User: The target is a site-specific integrase from Alcanivorax, possibly just one domain of it.

Target sequence: MLELVKIRFDDSNYSWTVIDEHGNPVDDIRDWIVHLEQINLSPNTIQAYARHVARLGTYLHSNNKKITGITVSDYDRFLEWLPYYLNGTADVSSNLAFLSPSLEPVARLSPTVNNQVHLVVKSFYRYLTGRQPESPPVL

Starting binder, a 76-residue minibinder: NDDEDEELDRIISEAMRAIEESDDDEAIDDSAVVLIEAILENPARAKETIREFVESISGENHSDLIRDLKAVLAAQ

A model of the two together, with the target as the first chain:
Amino acid sequence: MLELVKIRFDDSNYSWTVIDEHGNPVDDIRDWIVHLEQINLSPNTIQAYARHVARLGTYLHSNNKKITGITVSDYDRFLEWLPYYLNGTADVSSNLAFLSPSLEPVARLSPTVNNQVHLVVKSFYRYLTGRQPESPPVL
Amino acid sequence: NDDEDEELDRIISEAMRAIEESDDDEAIDDSAVVLIEAILENPARAKETIREFVESISGENHSDLIRDLKAVLAAQ
Repeated sequence: MLELVKIRFDDSNYSWTVIDEHGNPVDDIRDWIVHLEQINLSPNTIQAYARHVARLGTYLHSNNKKITGITVSDYDRFLEWLPYYLNGTADVSSNLAFLSPSLEPVARLSPTVNNQVHLVVKSFYRYLTGRQPESPPVL
Repeated sequence: NDDEDEELDRIISEAMRAIEESDDDEAIDDSAVVLIEAILENPARAKETIREFVESISGENHSDLIRDLKAVLAAQ
């Protein structure tokens, strides 16, 4: 489980970080958040961006996959899992493929949330690719 | 490329429509994030349309992320 954590400097100044279940920072996400701060996105905007990537990282981690080297199939399965995770029918360790056959995939992201996730995740991987252009993610 | 640009235009249009039609601040904030990222991804294509839109809703009640969107437009 990756967790979005507020780092408060004082009453009016705070930042965000993402930690794993051991309390360690997730380096690629931390570097990306620093980049978002450097281009002057507000803490509220950064929270919205980081929340989606933390959810992606939670999915990948629970399926023994690295954030680097994501495939189109991994991303598609994440998008299938996400609405069930958000509405409480799937937990962190659940794999959608093991759900009951009678459970139809009726949970769907709204078009707005789907577009938000798509653009934010694309932006995250474009950032990672810009640092290491040799092996871009499939997305 | 032309397919990505057309998809971005559709995404922008959907987000703007959602802001106009929604009474829910959370849905408005989600759409504002979409517009913010659209500007960052392709400012040459997205910025003018989104600026015109933000001007068209001026004087209405604004969520936190609409204020952030205005700040992004001003910085670009």

What is the site like?

Reply: It is mostly helical. One stretch of the target runs from loop residues N40, L41 and S42 into N44, T45, A48, Y49, R51 and H52. Another supplies T112, N115, Q116, L119, V120, K122, S123 and R126. The binder faces them with helices 1, 2 and 4. All structures and outcomes here are computed, not measured, so real binding may differ.

User: If A27->L were the only mutation in the starting binder, would binding remain the same?

Reply: No, predicted binding increases greatly, and this becomes the incumbent, the best design so far. In helix 2, alanine grazes target T112, whereas leucine grazes Q116 and the binder shifts. Binder E26 gains a salt bridge to target R51, and binder E14 moves its hydrogen bond from N115 to T112, though V33 and V34 give up some packing. The benefit probably comes from this repositioning, since leucine itself touches so little.

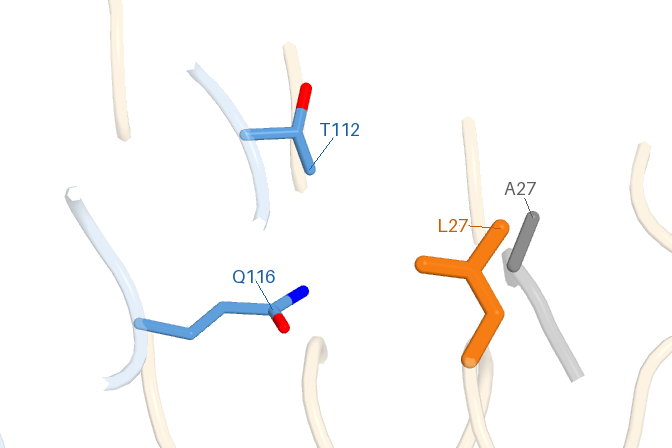
A27->L beside target T112 and Q116, with the old side chain gray, the new one orange and target residues blue. Dashes in these pictures mark polar contacts in a single prediction; the text follows the consensus of the predictions, so the two can differ.

User: Is the E37->Q variant worse at binding than the incumbent?

Reply: Yes, it is predicted to be far worse. Binder E37, in helix 2, hydrogen-bonds to target Y49 and S123 and lies against Y49 and L119. With glutamine, the binder cannot be placed reliably. The two side chains are similar in size, so the charged carboxylate may be what counts.

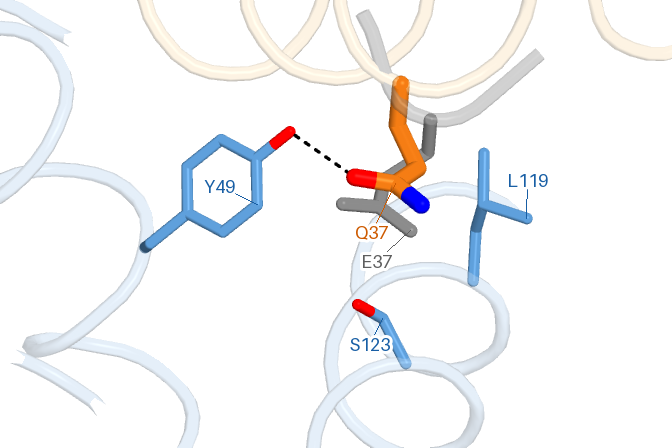
E37->Q with target Y49, L119 and S123.

User: Is I11->F likely to hurt the interaction?

Reply: Yes, the model says it does. In helix 1, isoleucine rests against target N115, and phenylalanine also reaches H118 and L119. Binder D64 gains a hydrogen bond to target N44, but E14 loses its bond to T112. The ring's extra contact may come at the expense of its neighbour's fit.

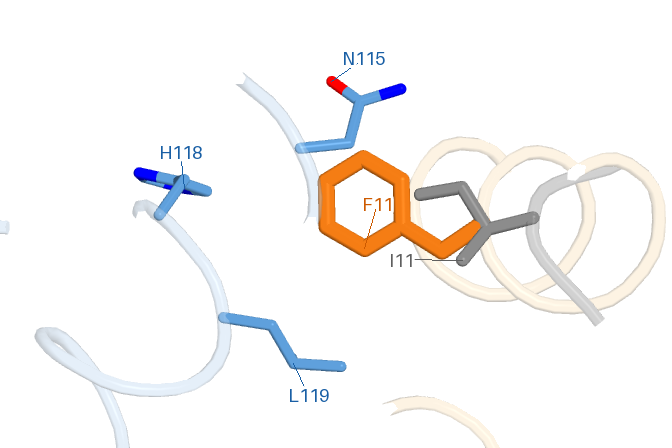
I11->F with target N115, H118 and L119.

User: With V33->I alone, would binding stay the same?

Reply: No, it is expected to drop sharply. Binder V33, in helix 2, sits against the ring of target Y49. Isoleucine adds only one carbon, yet leaves no dependable binding arrangement, which suggests a snug fit.

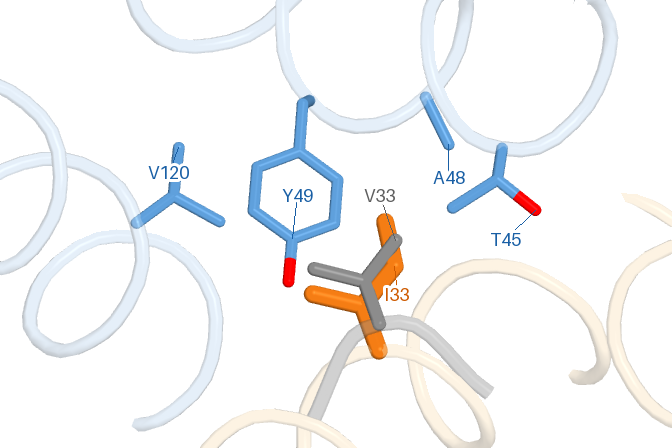
V33->I with target T45, A48, Y49 and V120.

User: Does E14->L bind worse than the incumbent?

Reply: Yes, much worse in the prediction. The helix 1 glutamate touches and hydrogen-bonds to target T112, while leucine cannot form that bond and only brushes N115. A new bond from binder D64 to target N44 does not compensate. This polar patch seems to need a polar partner.

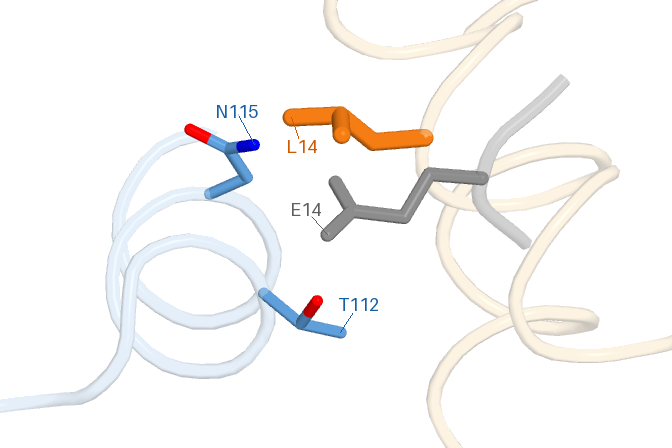
E14->L with target T112 and N115.

User: Could L27->V hurt the interaction?

Reply: Yes, the predicted loss is large. Leucine's light contact with target Q116 gives way to a light one with T112, as alanine had. The binder shifts, E14 returns to target N115, and E26 loses its salt bridge to R51. Leucine's longer reach may support an orientation that neither shorter side chain does.

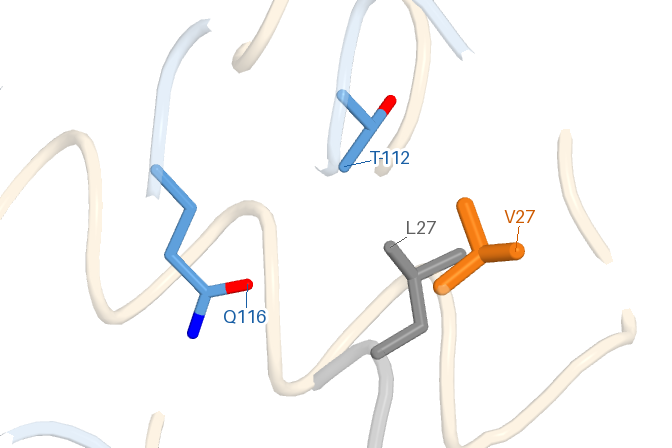
L27->V with target T112 and Q116.

User: Would D68->E leave binding unchanged?

Reply: No, computed binding falls steeply. Binder D68, in helix 4, nestles against target L41 and S42, hydrogen-bonding to the S42 backbone and to the S42 and T45 side chains. Glutamate keeps the charge, but the placement becomes uncertain. Its extra length probably carries the carboxylate past those partners.

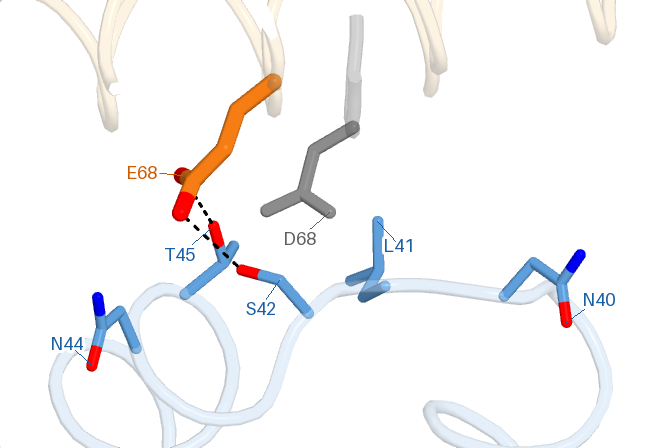
D68->E with target L41, S42 and T45.

User: Is E37->W a weaker binder than the incumbent?

Reply: Yes, it is modelled as far weaker, with no trustworthy arrangement. Tryptophan removes the carboxylate that bonds to target Y49 and S123, and its bulk may also be hard to accommodate.

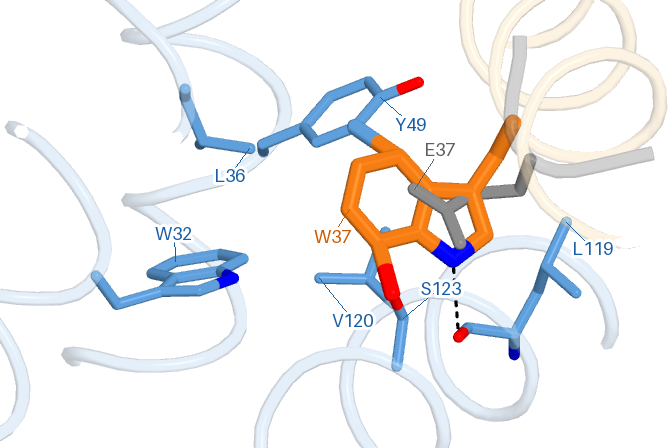
E37->W with target Y49, L119, V120 and S123.

User: Is V33->L likely to do harm?

Reply: Yes, it lowers predicted binding. Valine meets target Y49, while leucine also reaches T45, A48 and Q116 and makes a backbone hydrogen bond with Y49. The binder shifts, and helix 1 gains contacts with target L119 and K122, but the E14 bond to T112 and the E26 bridge to R51 disappear. The larger side chain appears to push the binder out of its favored orientation.

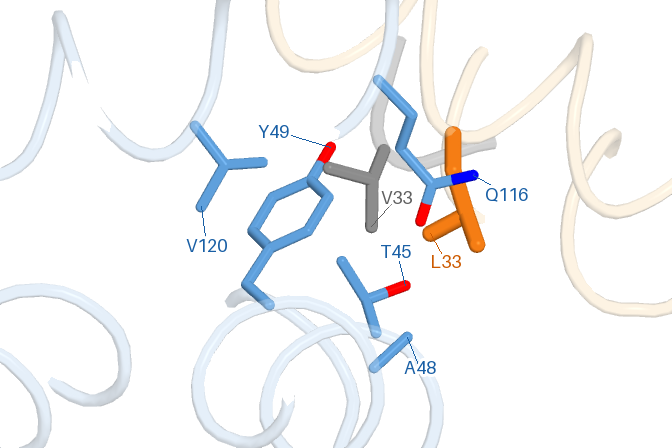
V33->L with target T45, A48, Y49 and Q116.

User: If D64->H were the only difference, would binding hold steady?

Reply: No, it is predicted to increase, so H64 joins L27 in the incumbent. In helix 4, aspartate skims target N44, and histidine skims both S42 and N44. Such faint contacts do not explain the gain, although removing a negative charge near binder D68 might contribute.

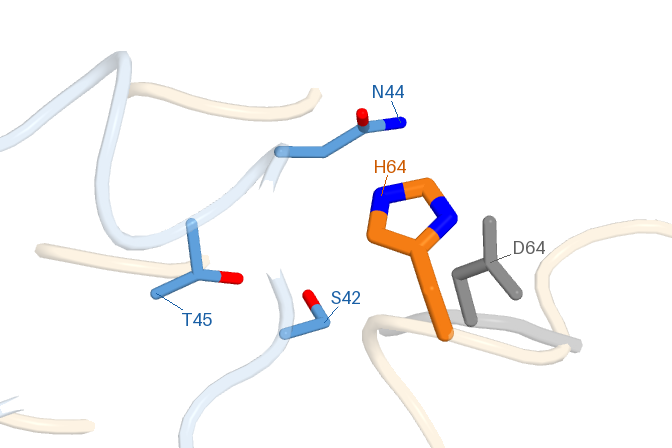
D64->H with target S42, N44 and T45.

User: Is E37->Y worse than this new incumbent?

Reply: Yes, far worse by prediction, and the model finds no convincing placement. Tyrosine can hydrogen-bond, but its neutral hydroxyl on a rigid ring is probably a poor substitute for the carboxylate between target Y49 and S123.

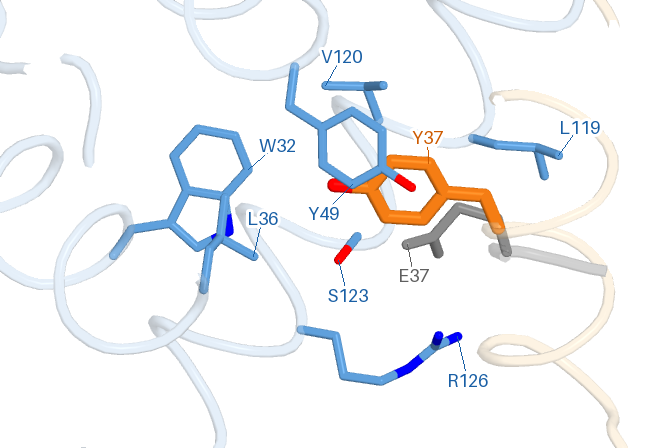
E37->Y with target Y49, L119, S123 and R126.

User: Should D30->A be expected to hurt?

Reply: Yes, the predicted damage is severe. Binder D30, in helix 2, forms a salt bridge with target R51, hydrogen-bonds to H52 and leans on Q116. Alanine makes only glancing contact with T112 and Q116. The binder shifts, with E14 leaving target T112 for N115, so the aspartate likely helps fix the orientation.

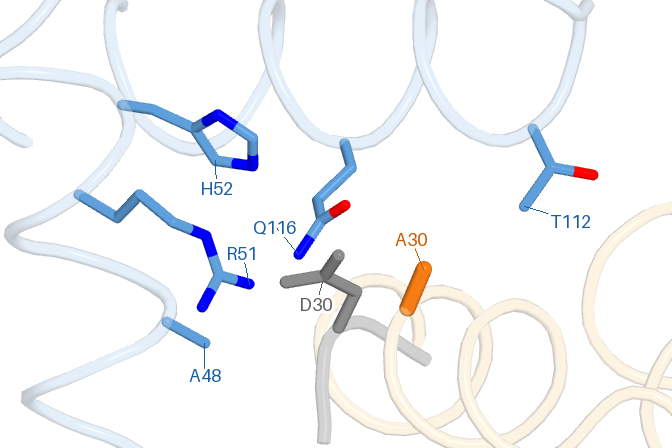
D30->A with target R51, H52, T112 and Q116.

User: Would binding be the same with E37->K?

Reply: No, it collapses in the prediction, leaving no reliable position for the binder. Lysine cannot accept hydrogen bonds from target Y49 and S123, and its positive charge may be unwelcome near target R126.

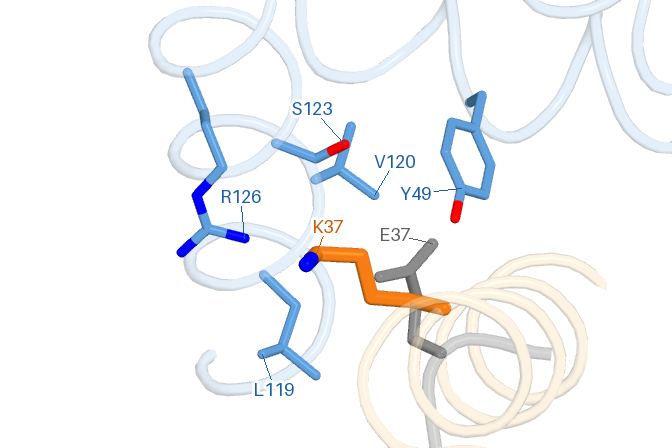
E37->K with target Y49, S123 and R126.

User: Does the E37->I variant fall below the incumbent?

Reply: Yes, its predicted binding is far lower. Isoleucine lies against target Y49, L119, V120 and S123, but glutamate's hydrogen bonds are gone, and binder E41 loses its bridge to K122. New links from binder E26 to R55 and S31 to Q116 do not make up the difference. Nonpolar contact alone seems insufficient here.

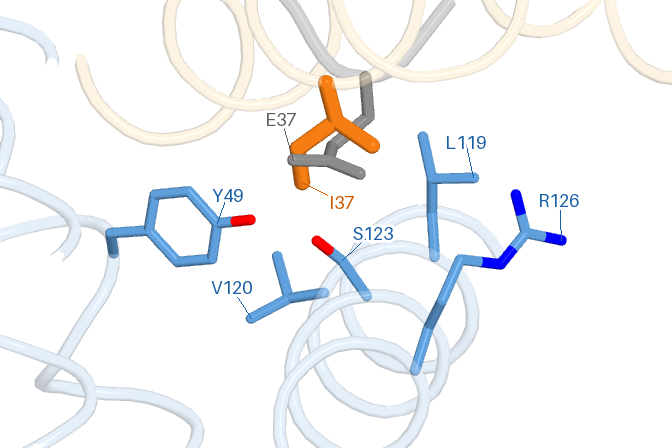
E37->I with target Y49, L119, V120 and S123.

User: Is D68->N likely to weaken the interaction?

Reply: Yes, greatly, according to the model, which can no longer place the binder with confidence. Asparagine keeps aspartate's length but replaces a charged oxygen with a hydrogen-bond donor. Taken with the glutamate result, this suggests that target S42 and T45 need both the charge and the short reach.

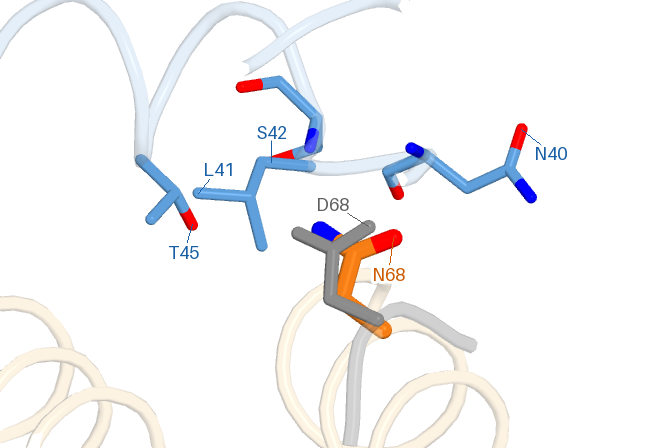
D68->N with target L41, S42 and T45.

User: Would V33->A keep binding where it is?

Reply: No, a large decrease is predicted, with no settled arrangement. Alanine probably leaves a gap against target Y49. Since isoleucine and leucine also lose ground, the spot appears sized for valine.

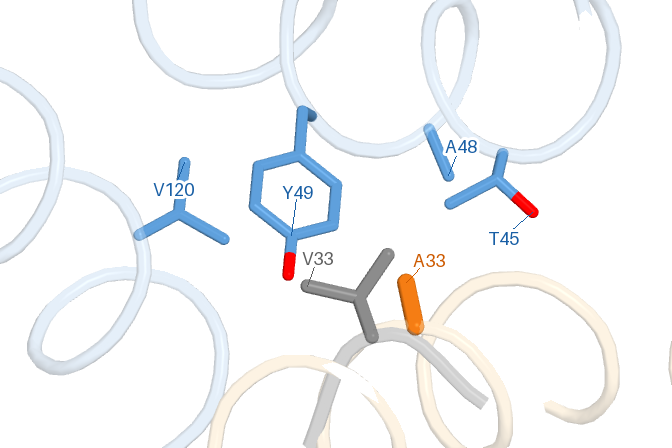
V33->A with target T45, A48 and Y49.

User: Is I36->L worse at binding?

Reply: Yes, it is computed to be far worse. Binder I36, in helix 2, only lightly touches target L41, T45 and Y49, yet leucine makes the placement unreliable. Those contacts hardly explain it, and the different branching may disturb the binder's own packing.

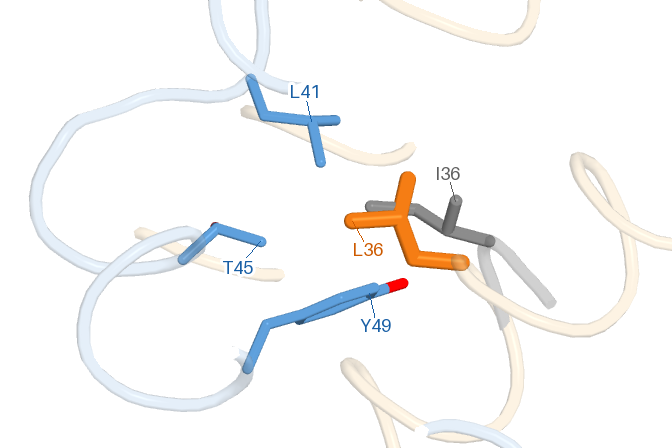
I36->L with target L41, T45 and Y49.

User: Is E26->Q likely to hurt?

Reply: No, predicted binding stays about the same, and the incumbent keeps E26. In helix 2, glutamine still rests against target R51 but gives up the salt bridge. That bridge thus seems dispensable, perhaps because binder D30 also pairs with R51, and it is unlikely to explain the first round's gain by itself.

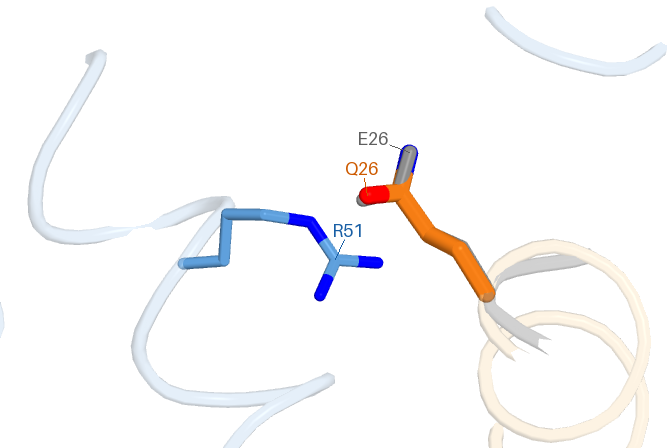
E26->Q with target R51.

User: With E37->V as the only change, would binding remain the same?

Reply: No, predicted binding decreases greatly. Valine keeps contact with target Y49 and L119 but cannot form the hydrogen bonds to Y49 and S123, and binder D30 loses its bond to H52. The extra links to target R55 and Q116 seen with isoleucine return, again without a rescue.

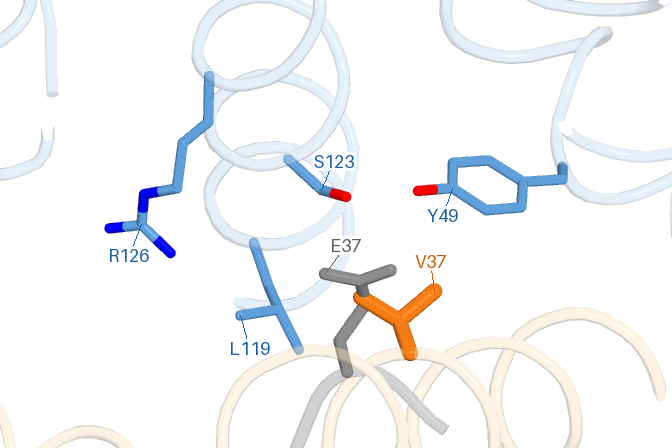
E37->V with target Y49, L119 and S123.

User: Which design comes out best overall?

Reply: The one carrying A27->L/D64->H. It is predicted to bind far better than the start, and its interface is modelled with confidence.

Final sequence: NDDEDEELDRIISEAMRAIEESDDDELIDDSAVVLIEAILENPARAKETIREFVESISGENHSHLIRDLKAVLAAQ

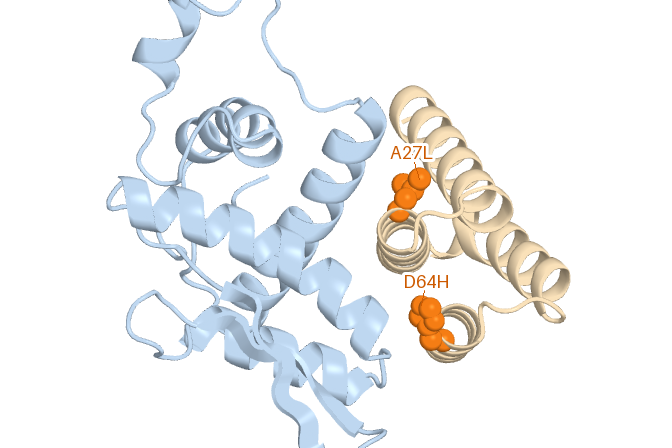
The final complex, with the target pale blue, the binder pale orange and the A27->L/D64->H side chains as orange spheres.

User: What does this target want from a binder?

Reply: The predictions favor precisely placed acidic side chains: binder E37 at target Y49 and S123, D68 at S42 and T45, D30 at R51 and H52, and E14 at T112. Binder E41 also pairs with target K122 and R126, though no round tests it.

Among the binder's nonpolar positions, they favor valine at 33 against target Y49, isoleucine at 11 and 36, and leucine at 27, which seems to set the orientation. At the edge, histidine is preferred to aspartate at 64, while 26 accepts glutamate or glutamine.

They argue against replacing E37 or D68, even with close relatives, making positions 14 or 30 nonpolar, resizing V33 or shortening L27. Larger side chains that merely touch more of the target, as at 11 and 33, lower predicted binding, apparently by disturbing the hydrogen bonds around them.